# An antibody Fv interface with a DUF357 domain

The target is a DUF357 domain-containing protein from a Candidatus Bathyarchaeota archaeon.

Target sequence: MKKCKDKAEAYIKKIESVFIKVKFKDSRKEVNEIFDYAKRYWLDAKYFFNEKDFASALACISYAEGILDALRLLNLIEFNWE

Starting Fv, numbered sequentially along each chain: VH: QVQLLESGAELARPGASVKLSCKASGYFLFLGRMQWVRQRPGQGLEWIGAIRLANGRTRYSQKFKGKATLTADTSSSTASMQLSSLASEDSAVYYCARSPGMMDYWGQGTSVTVSS VL: DIQMTQSPSSLSASLGGKVTITCKANQDIPGFLAWYQHKPGKGPRLLIYYADYRQSGISSRFSGSGSGRDYSFSISNLEPEDAATYYCLQDKNQPETFGGGTKLEIK

Structure prediction before any mutation:
């Protein structure tokens, strides 16, 4: 429980910084829609965190991270992990 | 494209129960939620509750505890709401809506009319 | 429960004009606020989420702002199809709660 809370909190902050720094390398509608899914799961992570459902929060933020990293590895968006 | 198909209009007598369904077409989101909202005639929107599709956990507003029961069948991508002990104040349009994040896609609504 | 006070309850405005609607929460909801448009016979439509993020496909004429307890929503360059009822929604905590709504009429 405490490990899930601490990790969820840290990852939520990490992903928030990506939304500020990201640069789009591809302007296709589909890339923007997939990126928006990461934002929506980041919001759900915060929602579950506020409800003290830290396992669900961690699952949602990990999914958001996976989406963003896949887009980054495909060079569809650009950012640096901090 | 995501679409939510709600079940058809219901006419019921006081004291009866009805079950409304909401089927998602397209991709099923394991980490998603299906949420339910109603609007009584001349009134604003009221949040009823939500069910997490991955594990069936539910939350209800206090007003609807004992009135509404939410279920989901992941194999058919269908969420359901049973309304019990119907009374005239339960006459409303009932919406399903999906998450993650905010409720971004909504059904067209199911009308429930409770009359003697 | 978090209560949302939405103002005004109704509003009349001219084509091409601008309107602003406000919602105030009775406790801090840091950014956990969305704005919906609702027309008779249709499901509500998400316009703005997380206070100021515009939903994909929504015109830049719609905007949101605010923080803490105080949030605003604006529509610029009003068009006839903007006639609708608008609602804010908080989802910081369950139960999620809507504001009372604002009925917008276009003259």
């Amino acid at each position: 429980m405490k490990k899930c809370k601490d990790k969820a909190e840290a990852y939520i902050k990490k992903i928030e910084s990506v939304f500020i720094k990201v640069k789009f390398k591809d302007s296709r509608k589909e890339v923007n829609e997939i990126f928006d899914y990461a934002k929506r799961y980041w919001l759900d992570a915060k929602y579950f965190f506020n409800e003290k459902d830290f396992a669900s929060a961690l699952a949602c933020i990990s999914y958001a991270e996976g989406i963003l990293d896949a887009l980054r590895l495909l060079n569809l968006i650009e950012f640096n992990w901090e | 494209q995501v679409q939510l198909l709600e079940s058809g209009a219901e006419l019921a007598r006081p004291g009866a129960s009805v079950k409304l369904s909401c089927k998602a077409s397209g991709y099923f989101l394991f980490l998603g939620r299906m949420q339910w909202v109603r609007q009584r005639p001349g009134q604003g929107l009221e949040w009823i509750g939500a069910i997490r599709l991955a594990n069936g956990r539910t939350r209800y507003s206090q007003k609807f505890k004992g009135k509404a029961t939410l279920t989901a069948d992941t194999s058919s991508s269908t969420a359901s709401m049973q309304l019990s002990s119907l009374a005239s104040e339960d006459s409303a349009v009932y919406y399903c809506a999906r998450s993650p994040g905010m409720m971004d896609y909504w059904g067209q609504g199911t009308s429930v009319t409770v009359s003697s | 429960d978090i209560q949302m006070t939405q103002s005004p309850s109704s509003l009349s405005a001219s084509l091409g004009g601008k309107v602003t609607i406000t919602c105030k929460a009775n406790q801090d909801i840091p950014g956990f606020l969305a704005w919906y448009q609702h027309k008779p016979g249709k499901g509500p439509r998400l316009l703005i989420y997380y206070a100021d993020y515009r939903q994909s496909g929504i015109s830049s004429r719609f905007s949101g702002s605010g923080s803490g307890r105080d949030y605003s929503f604006s529509i610029s360059n009003l068009e006839p199809e903007d006639a609708a009822t608008y609602y804010c929604l908080q989802d910081k905590n369950q139960p999620e709660t809507f504001g009372g709504g604002t009925k917008l009429e276009i003259k």

Every structure and every effect on binding described here is predicted by computation, not measured.

## CDR-H1, CDR-H2 and the light-chain flank

The first trial combines heavy R33H + light Q55Y. Heavy Arg33, in CDR-H1, forms a salt bridge with target Asp44 and lies against target Tyr47, while light Gln55, in CDR-L2, only grazes target Asp36 and Arg40. With both mutations in place, the target is predicted to be engaged far worse than by the running best, here the starting design. The variant yields no reliable model of the complex and is discarded. A shorter, mostly neutral histidine might fail to pair with Asp44, or the tyrosine might crowd the interface, but the two effects cannot be separated.

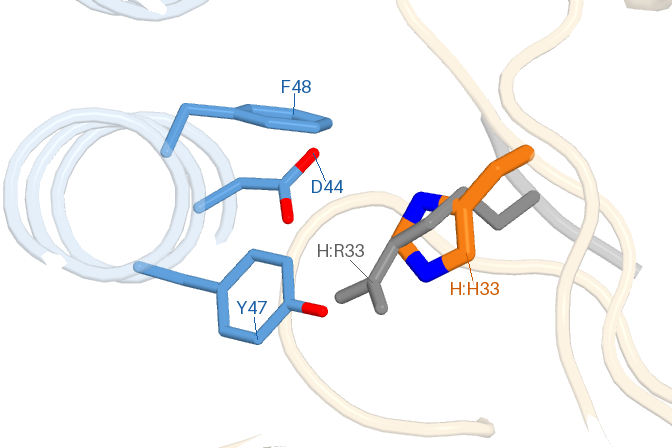
Heavy R33H near target Asp44, Tyr47 and Phe48, with the old side chain in gray, the new one in orange and target residues in blue. These views use one predicted model apiece and draw its polar contacts as dashes; the discussion ignores those that don't recur across predictions.

The second trial is heavy R59Y + light Y49F. Heavy Arg59, in CDR-H2, brushes target Glu51; light Tyr49, a framework residue, hydrogen-bonds to target Asp36 and rests against target Leu43. Following these mutations, the modelled complex shows essentially unchanged binding, and neither is kept. Heavy Tyr59 skims target Phe48 and Asp53, and light Phe49 meets target Lys39 and Leu43. Light Tyr53 takes over the hydrogen bond to Asp36, which may offset the missing hydroxyl.

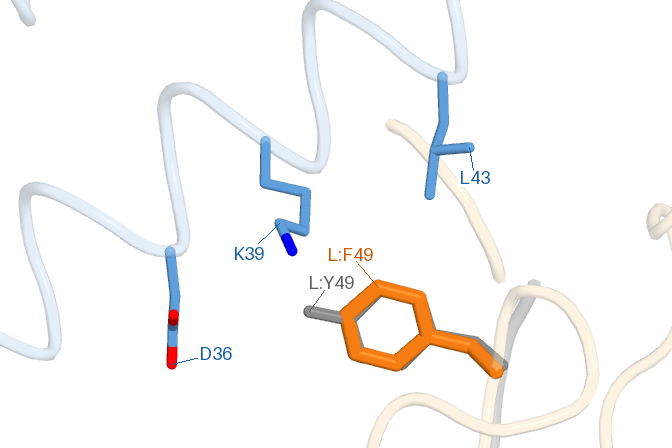
Light Y49F with target Asp36, Lys39 and Leu43.

The third trial, heavy L31F, enlarges a CDR-H1 leucine that sits against target Tyr41, Ala59, Cys60 and Tyr63. The predicted affinity of the variant, set against the running best, comes out about even, so the leucine stays. The phenylalanine retains Tyr41, Ala59 and Tyr63 but loses Cys60. In this background, the largely hydrophobic patch seems to accept either side chain.

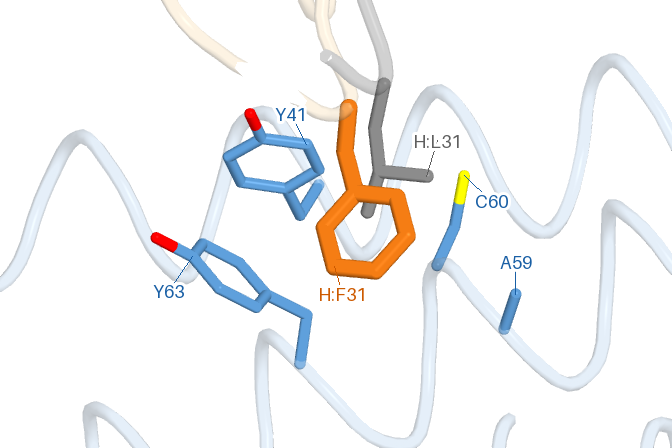
Heavy L31F with target Tyr41, Ala59, Cys60 and Tyr63.

The fourth trial, light Y53F, removes the hydroxyl from a CDR-L2 tyrosine lying along target Lys39. Relative to the running best, it makes the computed interaction neither appreciably stronger nor weaker, and it is not retained. The phenylalanine keeps the same contact, suggesting that what counts is the ring against the aliphatic part of the lysine.

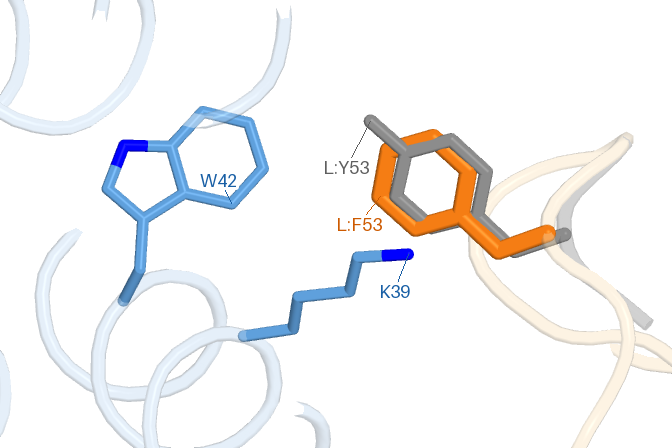
Light Y53F beside target Lys39 and Trp42.

The fifth trial pairs heavy G32A + heavy R57K. Heavy Gly32, in CDR-H1, has no persistent contact with the target, whereas heavy Arg57, in CDR-H2, forms a salt bridge with target Asp53. With the pair in place, the target is expected to be engaged about as well as by the running best. The alanine also stays clear of the target and the lysine preserves the salt bridge, so the interface chemistry hardly changes. The starting design remains the running best.

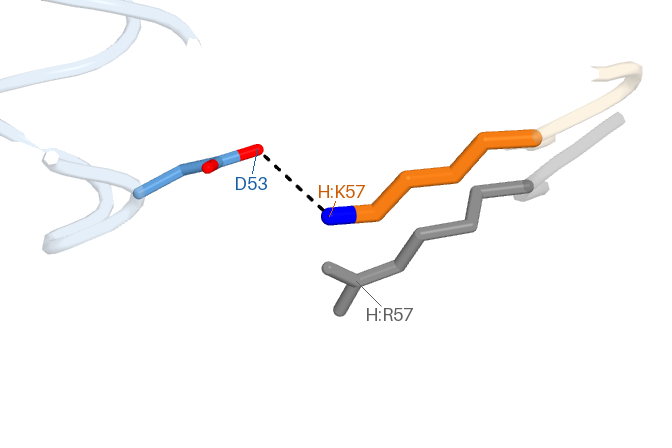
Heavy R57K and target Asp53.

## CDR-H3 and the surrounding loops

The sixth trial, heavy P100F, replaces a CDR-H3 proline that rests against target Arg40 and Tyr41. Following the mutation, the complex shows improved binding in the prediction, and the variant becomes the running best. Heavy Phe100 keeps both contacts, extends to target Tyr37 and makes a backbone hydrogen bond to Arg40, although heavy Arg98 loses its hydrogen bond to Tyr37. The gain probably comes from the larger ring covering a surface of tyrosine rings and an arginine stem, perhaps helped by a backbone freed from proline's constraint.

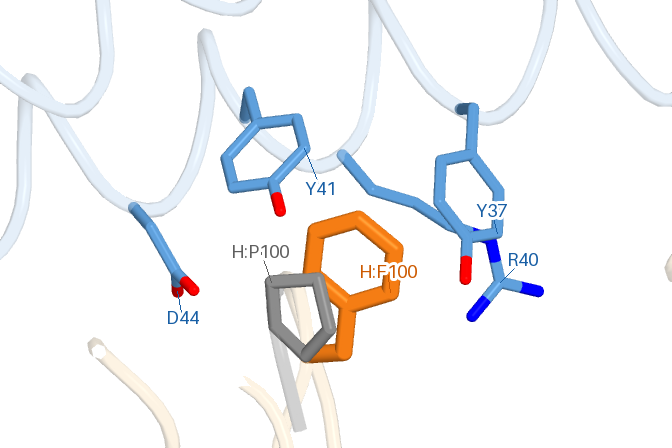
Heavy P100F with target Tyr37, Arg40, Tyr41 and Asp44.

The seventh trial is heavy F100R + light F32P. Heavy Phe100 holds the contacts just described, and light Phe32, in CDR-L1, leans on target Lys46. The predicted affinity of this variant comes out far behind that of the running best, and both mutations are dropped. Heavy Arg100 still lies against target Tyr37, Arg40 and Tyr41, and hydrogen-bonds to Tyr41, which heavy Leu29 now also contacts. However, the backbone hydrogen bond is gone and a positive charge sits close to target Arg40. Light Pro32 loses hold of Lys46. Charge repulsion and a proline-distorted CDR-L1 are both plausible causes, and neither is isolated.

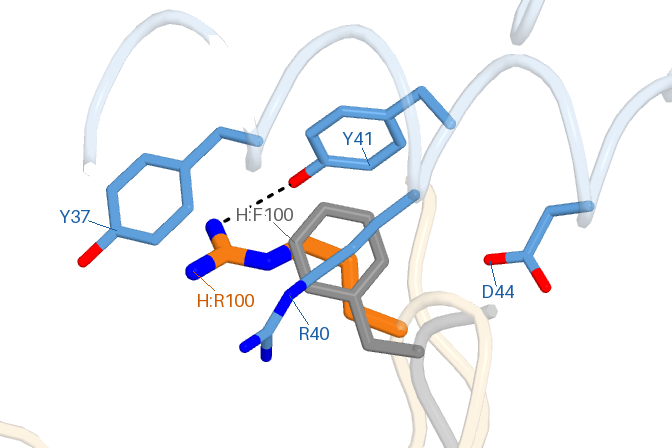
Heavy F100R with target Tyr37, Arg40, Tyr41 and Asp44.

The eighth trial tests heavy R57K alone. In the running best, heavy Arg57 now makes only glancing contact with target Asp53. The mutation leaves the predicted interaction about as strong as before and is not adopted. The lysine has no lasting contact with the target, and elsewhere heavy Arg98 lies near the like-charged target Arg40. The earlier salt bridge from position 57 appears dispensable.

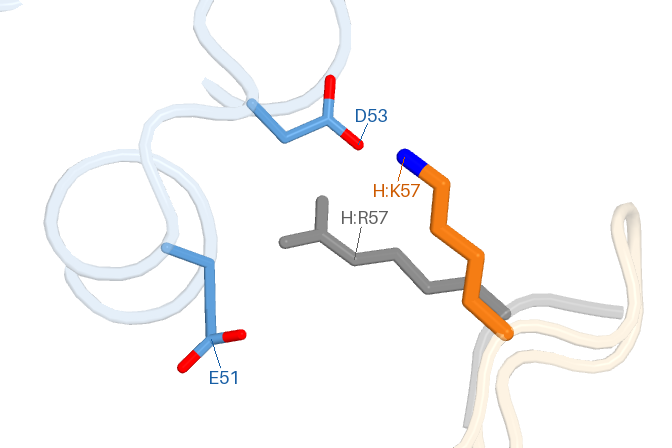
Heavy R57K near target Glu51 and Asp53.

## CDR-L2

The ninth trial alters adjacent residues, light Y53W + light R54K. Light Tyr53 lies along target Lys39, and light Arg54 makes no regular contact with the target. With these mutations in place, the target is predicted to be engaged better than by the running best, and both are carried forward. Light Trp53 spans target Phe19, Lys39 and Trp42, while light Lys54 just reaches target Asp36. The gain comes despite light Tyr49 losing its hydrogen bond to Asp36 and heavy Arg98 sitting close to target Arg40. The broad indole, reaching aromatic residues that neither tyrosine nor phenylalanine engaged, is the likelier explanation, though neither mutation is tested alone.

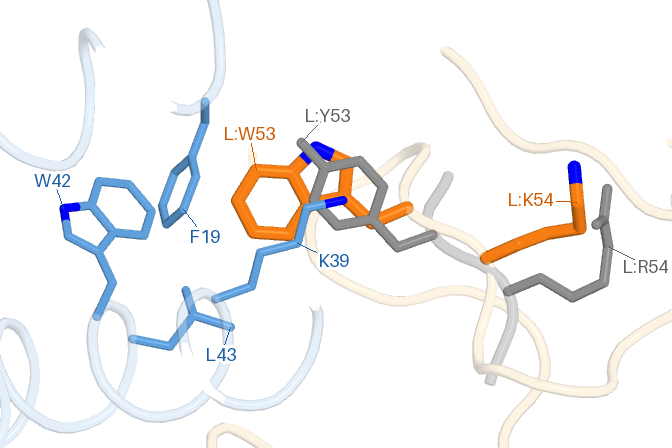
Light Y53W + light R54K with target Phe19, Lys39, Trp42 and Leu43.

The tenth trial, light D52S, removes a negative charge from a residue that stands apart from the target. Following the mutation, modelled binding is essentially unchanged, and the aspartate is kept. The serine makes no consistent contact either, so the position probably contributes little to recognition.

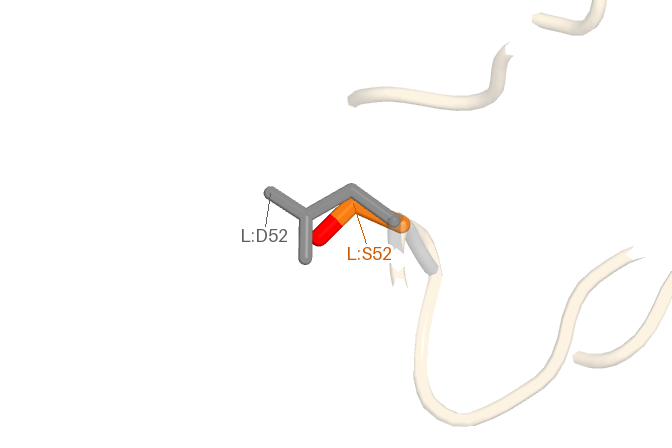
Light D52S, with no target residue close enough to be drawn.

## CDR-H1, CDR-L1 and the interface rim

The eleventh trial is heavy L31F + light F32N. By this stage heavy Leu31 sits firmly against only target Cys60, and light Phe32 still leans on target Lys46. The variant's predicted affinity, set against the running best, comes out ahead, making it the new running best. Heavy Phe31 covers target Phe48, Ser56, Ala59, Cys60 and Tyr63, whereas light Asn32 merely brushes Lys46. Fuller coverage of the hydrophobic patch may explain the gain. Yet heavy L31F alone was neutral in the third trial, so the changed background or the asparagine may also matter. The result further suggests that losing the Lys46 contact does not by itself explain the seventh trial.

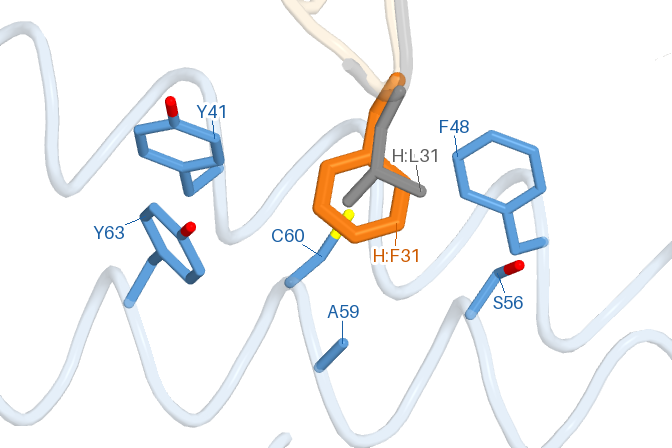
Heavy L31F with target Tyr41, Phe48, Ser56, Ala59, Cys60 and Tyr63.

The twelfth trial combines heavy R57K + light Q94Y. Heavy Arg57 is by now out of regular contact with the target, and light Gln94, in CDR-L3, only skims target Tyr47 and Glu51. Relative to the running best, the pair makes the computed interaction neither notably stronger nor weaker, and it is set aside. Heavy Lys57 grazes Glu51, and light Tyr94 both lies against Tyr47 and hydrogen-bonds to it. The contacts do not explain why this brings no gain.

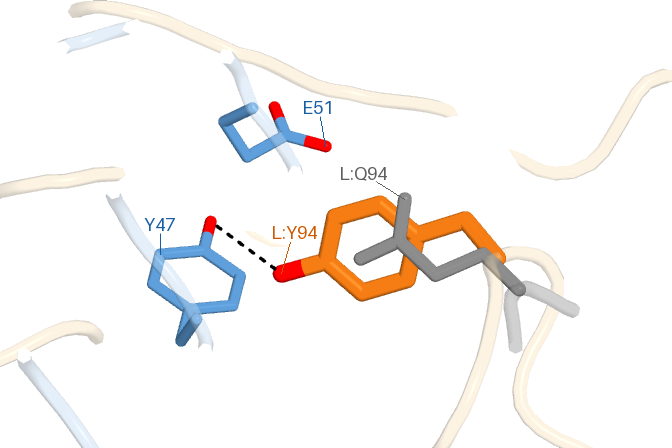
Light Q94Y with target Tyr47 and Glu51.

The thirteenth trial makes heavy R57K on its own, again replacing the disengaged arginine. With the lysine in place, the target is expected to be engaged about as well as by the running best, which stands. The faint contact with target Glu51 recurs, apparently too slight to matter. This also implies that light Q94Y was close to neutral in the preceding trial.

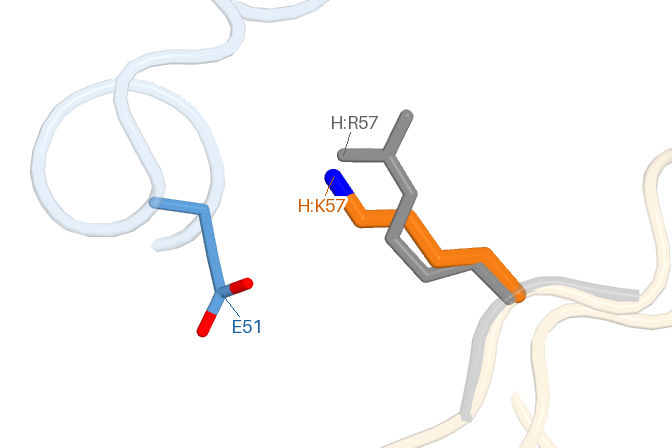
Heavy R57K near target Glu51.

The fourteenth trial changes CDR-L1 through light P30R + light N32H. Light Pro30 stays off the target, and light Asn32 brushes target Lys46. Following these mutations, the complex shows much the same predicted binding, and neither is kept. Light Arg30 finds no steady partner, while light His32 hydrogen-bonds to Lys46. Such a bond to a flexible lysine may do little more than replace one to water.

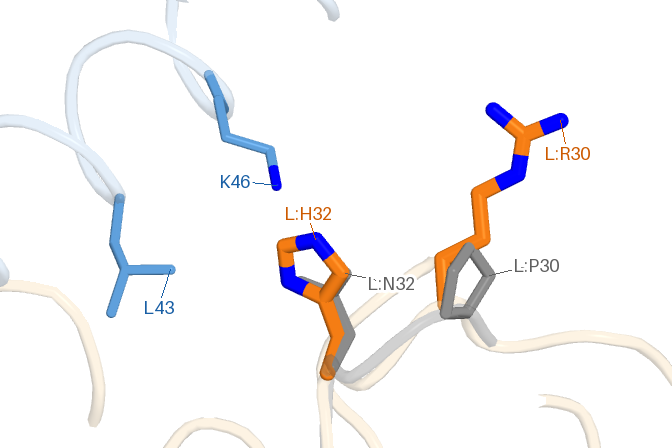
Light P30R + light N32H near target Leu43 and Lys46.

The fifteenth trial is heavy R57K + light E96Y. Neither heavy Arg57 nor light Glu96, a CDR-L3 residue that initially hydrogen-bonded to target Tyr47, now holds a contact with the target. The computed affinity of the variant comes out about even with the running best, which is retained. The lysine again grazes target Glu51 and the tyrosine only just reaches Tyr47, consistent with both positions being peripheral.

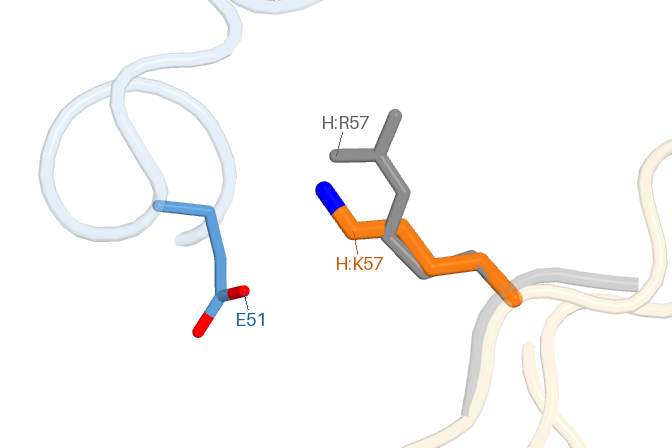
Heavy R57K and target Glu51.

## The resulting interface

The best design overall is that of the eleventh trial, carrying heavy L31F + heavy P100F + light F32N + light Y53W + light R54K. It is predicted to bind far better than the starting design, and its interface is modelled with confidence.

Final sequence: VH: QVQLLESGAELARPGASVKLSCKASGYFLFFGRMQWVRQRPGQGLEWIGAIRLANGRTRYSQKFKGKATLTADTSSSTASMQLSSLASEDSAVYYCARSFGMMDYWGQGTSVTVSS VL: DIQMTQSPSSLSASLGGKVTITCKANQDIPGNLAWYQHKPGKGPRLLIYYADWKQSGISSRFSGSGSGRDYSFSISNLEPEDAATYYCLQDKNQPETFGGGTKLEIK

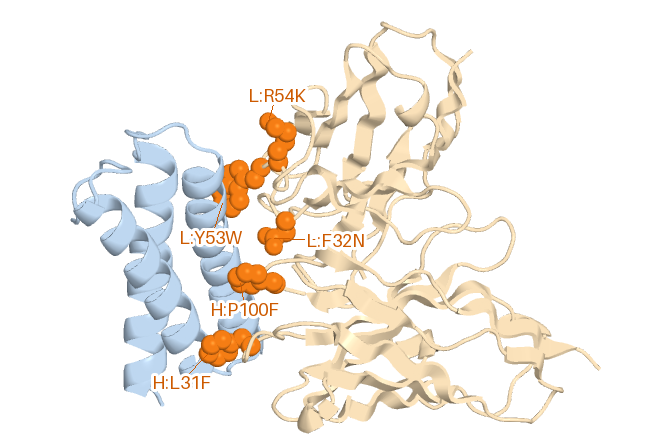
The final complex, with the target in pale blue, the binder in pale orange and the side chains that differ from the start as orange spheres.

The predictions favor large aromatic side chains on the target's helical surface. The clearest case is phenylalanine at heavy 100, against target Tyr37, Arg40 and Tyr41. Tryptophan at light 53, across target Phe19, Lys39 and Trp42, and phenylalanine at heavy 31, over the patch around target Ala59, Cys60 and Tyr63, are also favored, although each is adopted alongside another mutation. Light Tyr49 and Tyr50 cover target Leu43, with Tyr50 also meeting target Trp42 and hydrogen-bonding to target Lys46.

The favored design surrounds these rings with complementary polar groups. Target Arg40 receives a salt bridge from heavy Asp104, a hydrogen bond from light Gln55 and nonpolar contact from heavy Met102. The backbone of heavy Gly101 hydrogen-bonds to target Asp44, and light Ser56 bonds to target Glu33. Heavy Arg52 engages target Phe48, Asp53 and Ser56, heavy Arg59 pairs with target Glu51, and heavy Arg33 rests against target Tyr47.

The predictions offer little reward for the substitutions tried at heavy 57 or light 30, 52, 94 and 96. They argue for keeping heavy Arg33 and light Gln55, and for avoiding a positive charge at heavy 100 and proline at light 32, with the caveat that each of these cautions rests on a double mutation.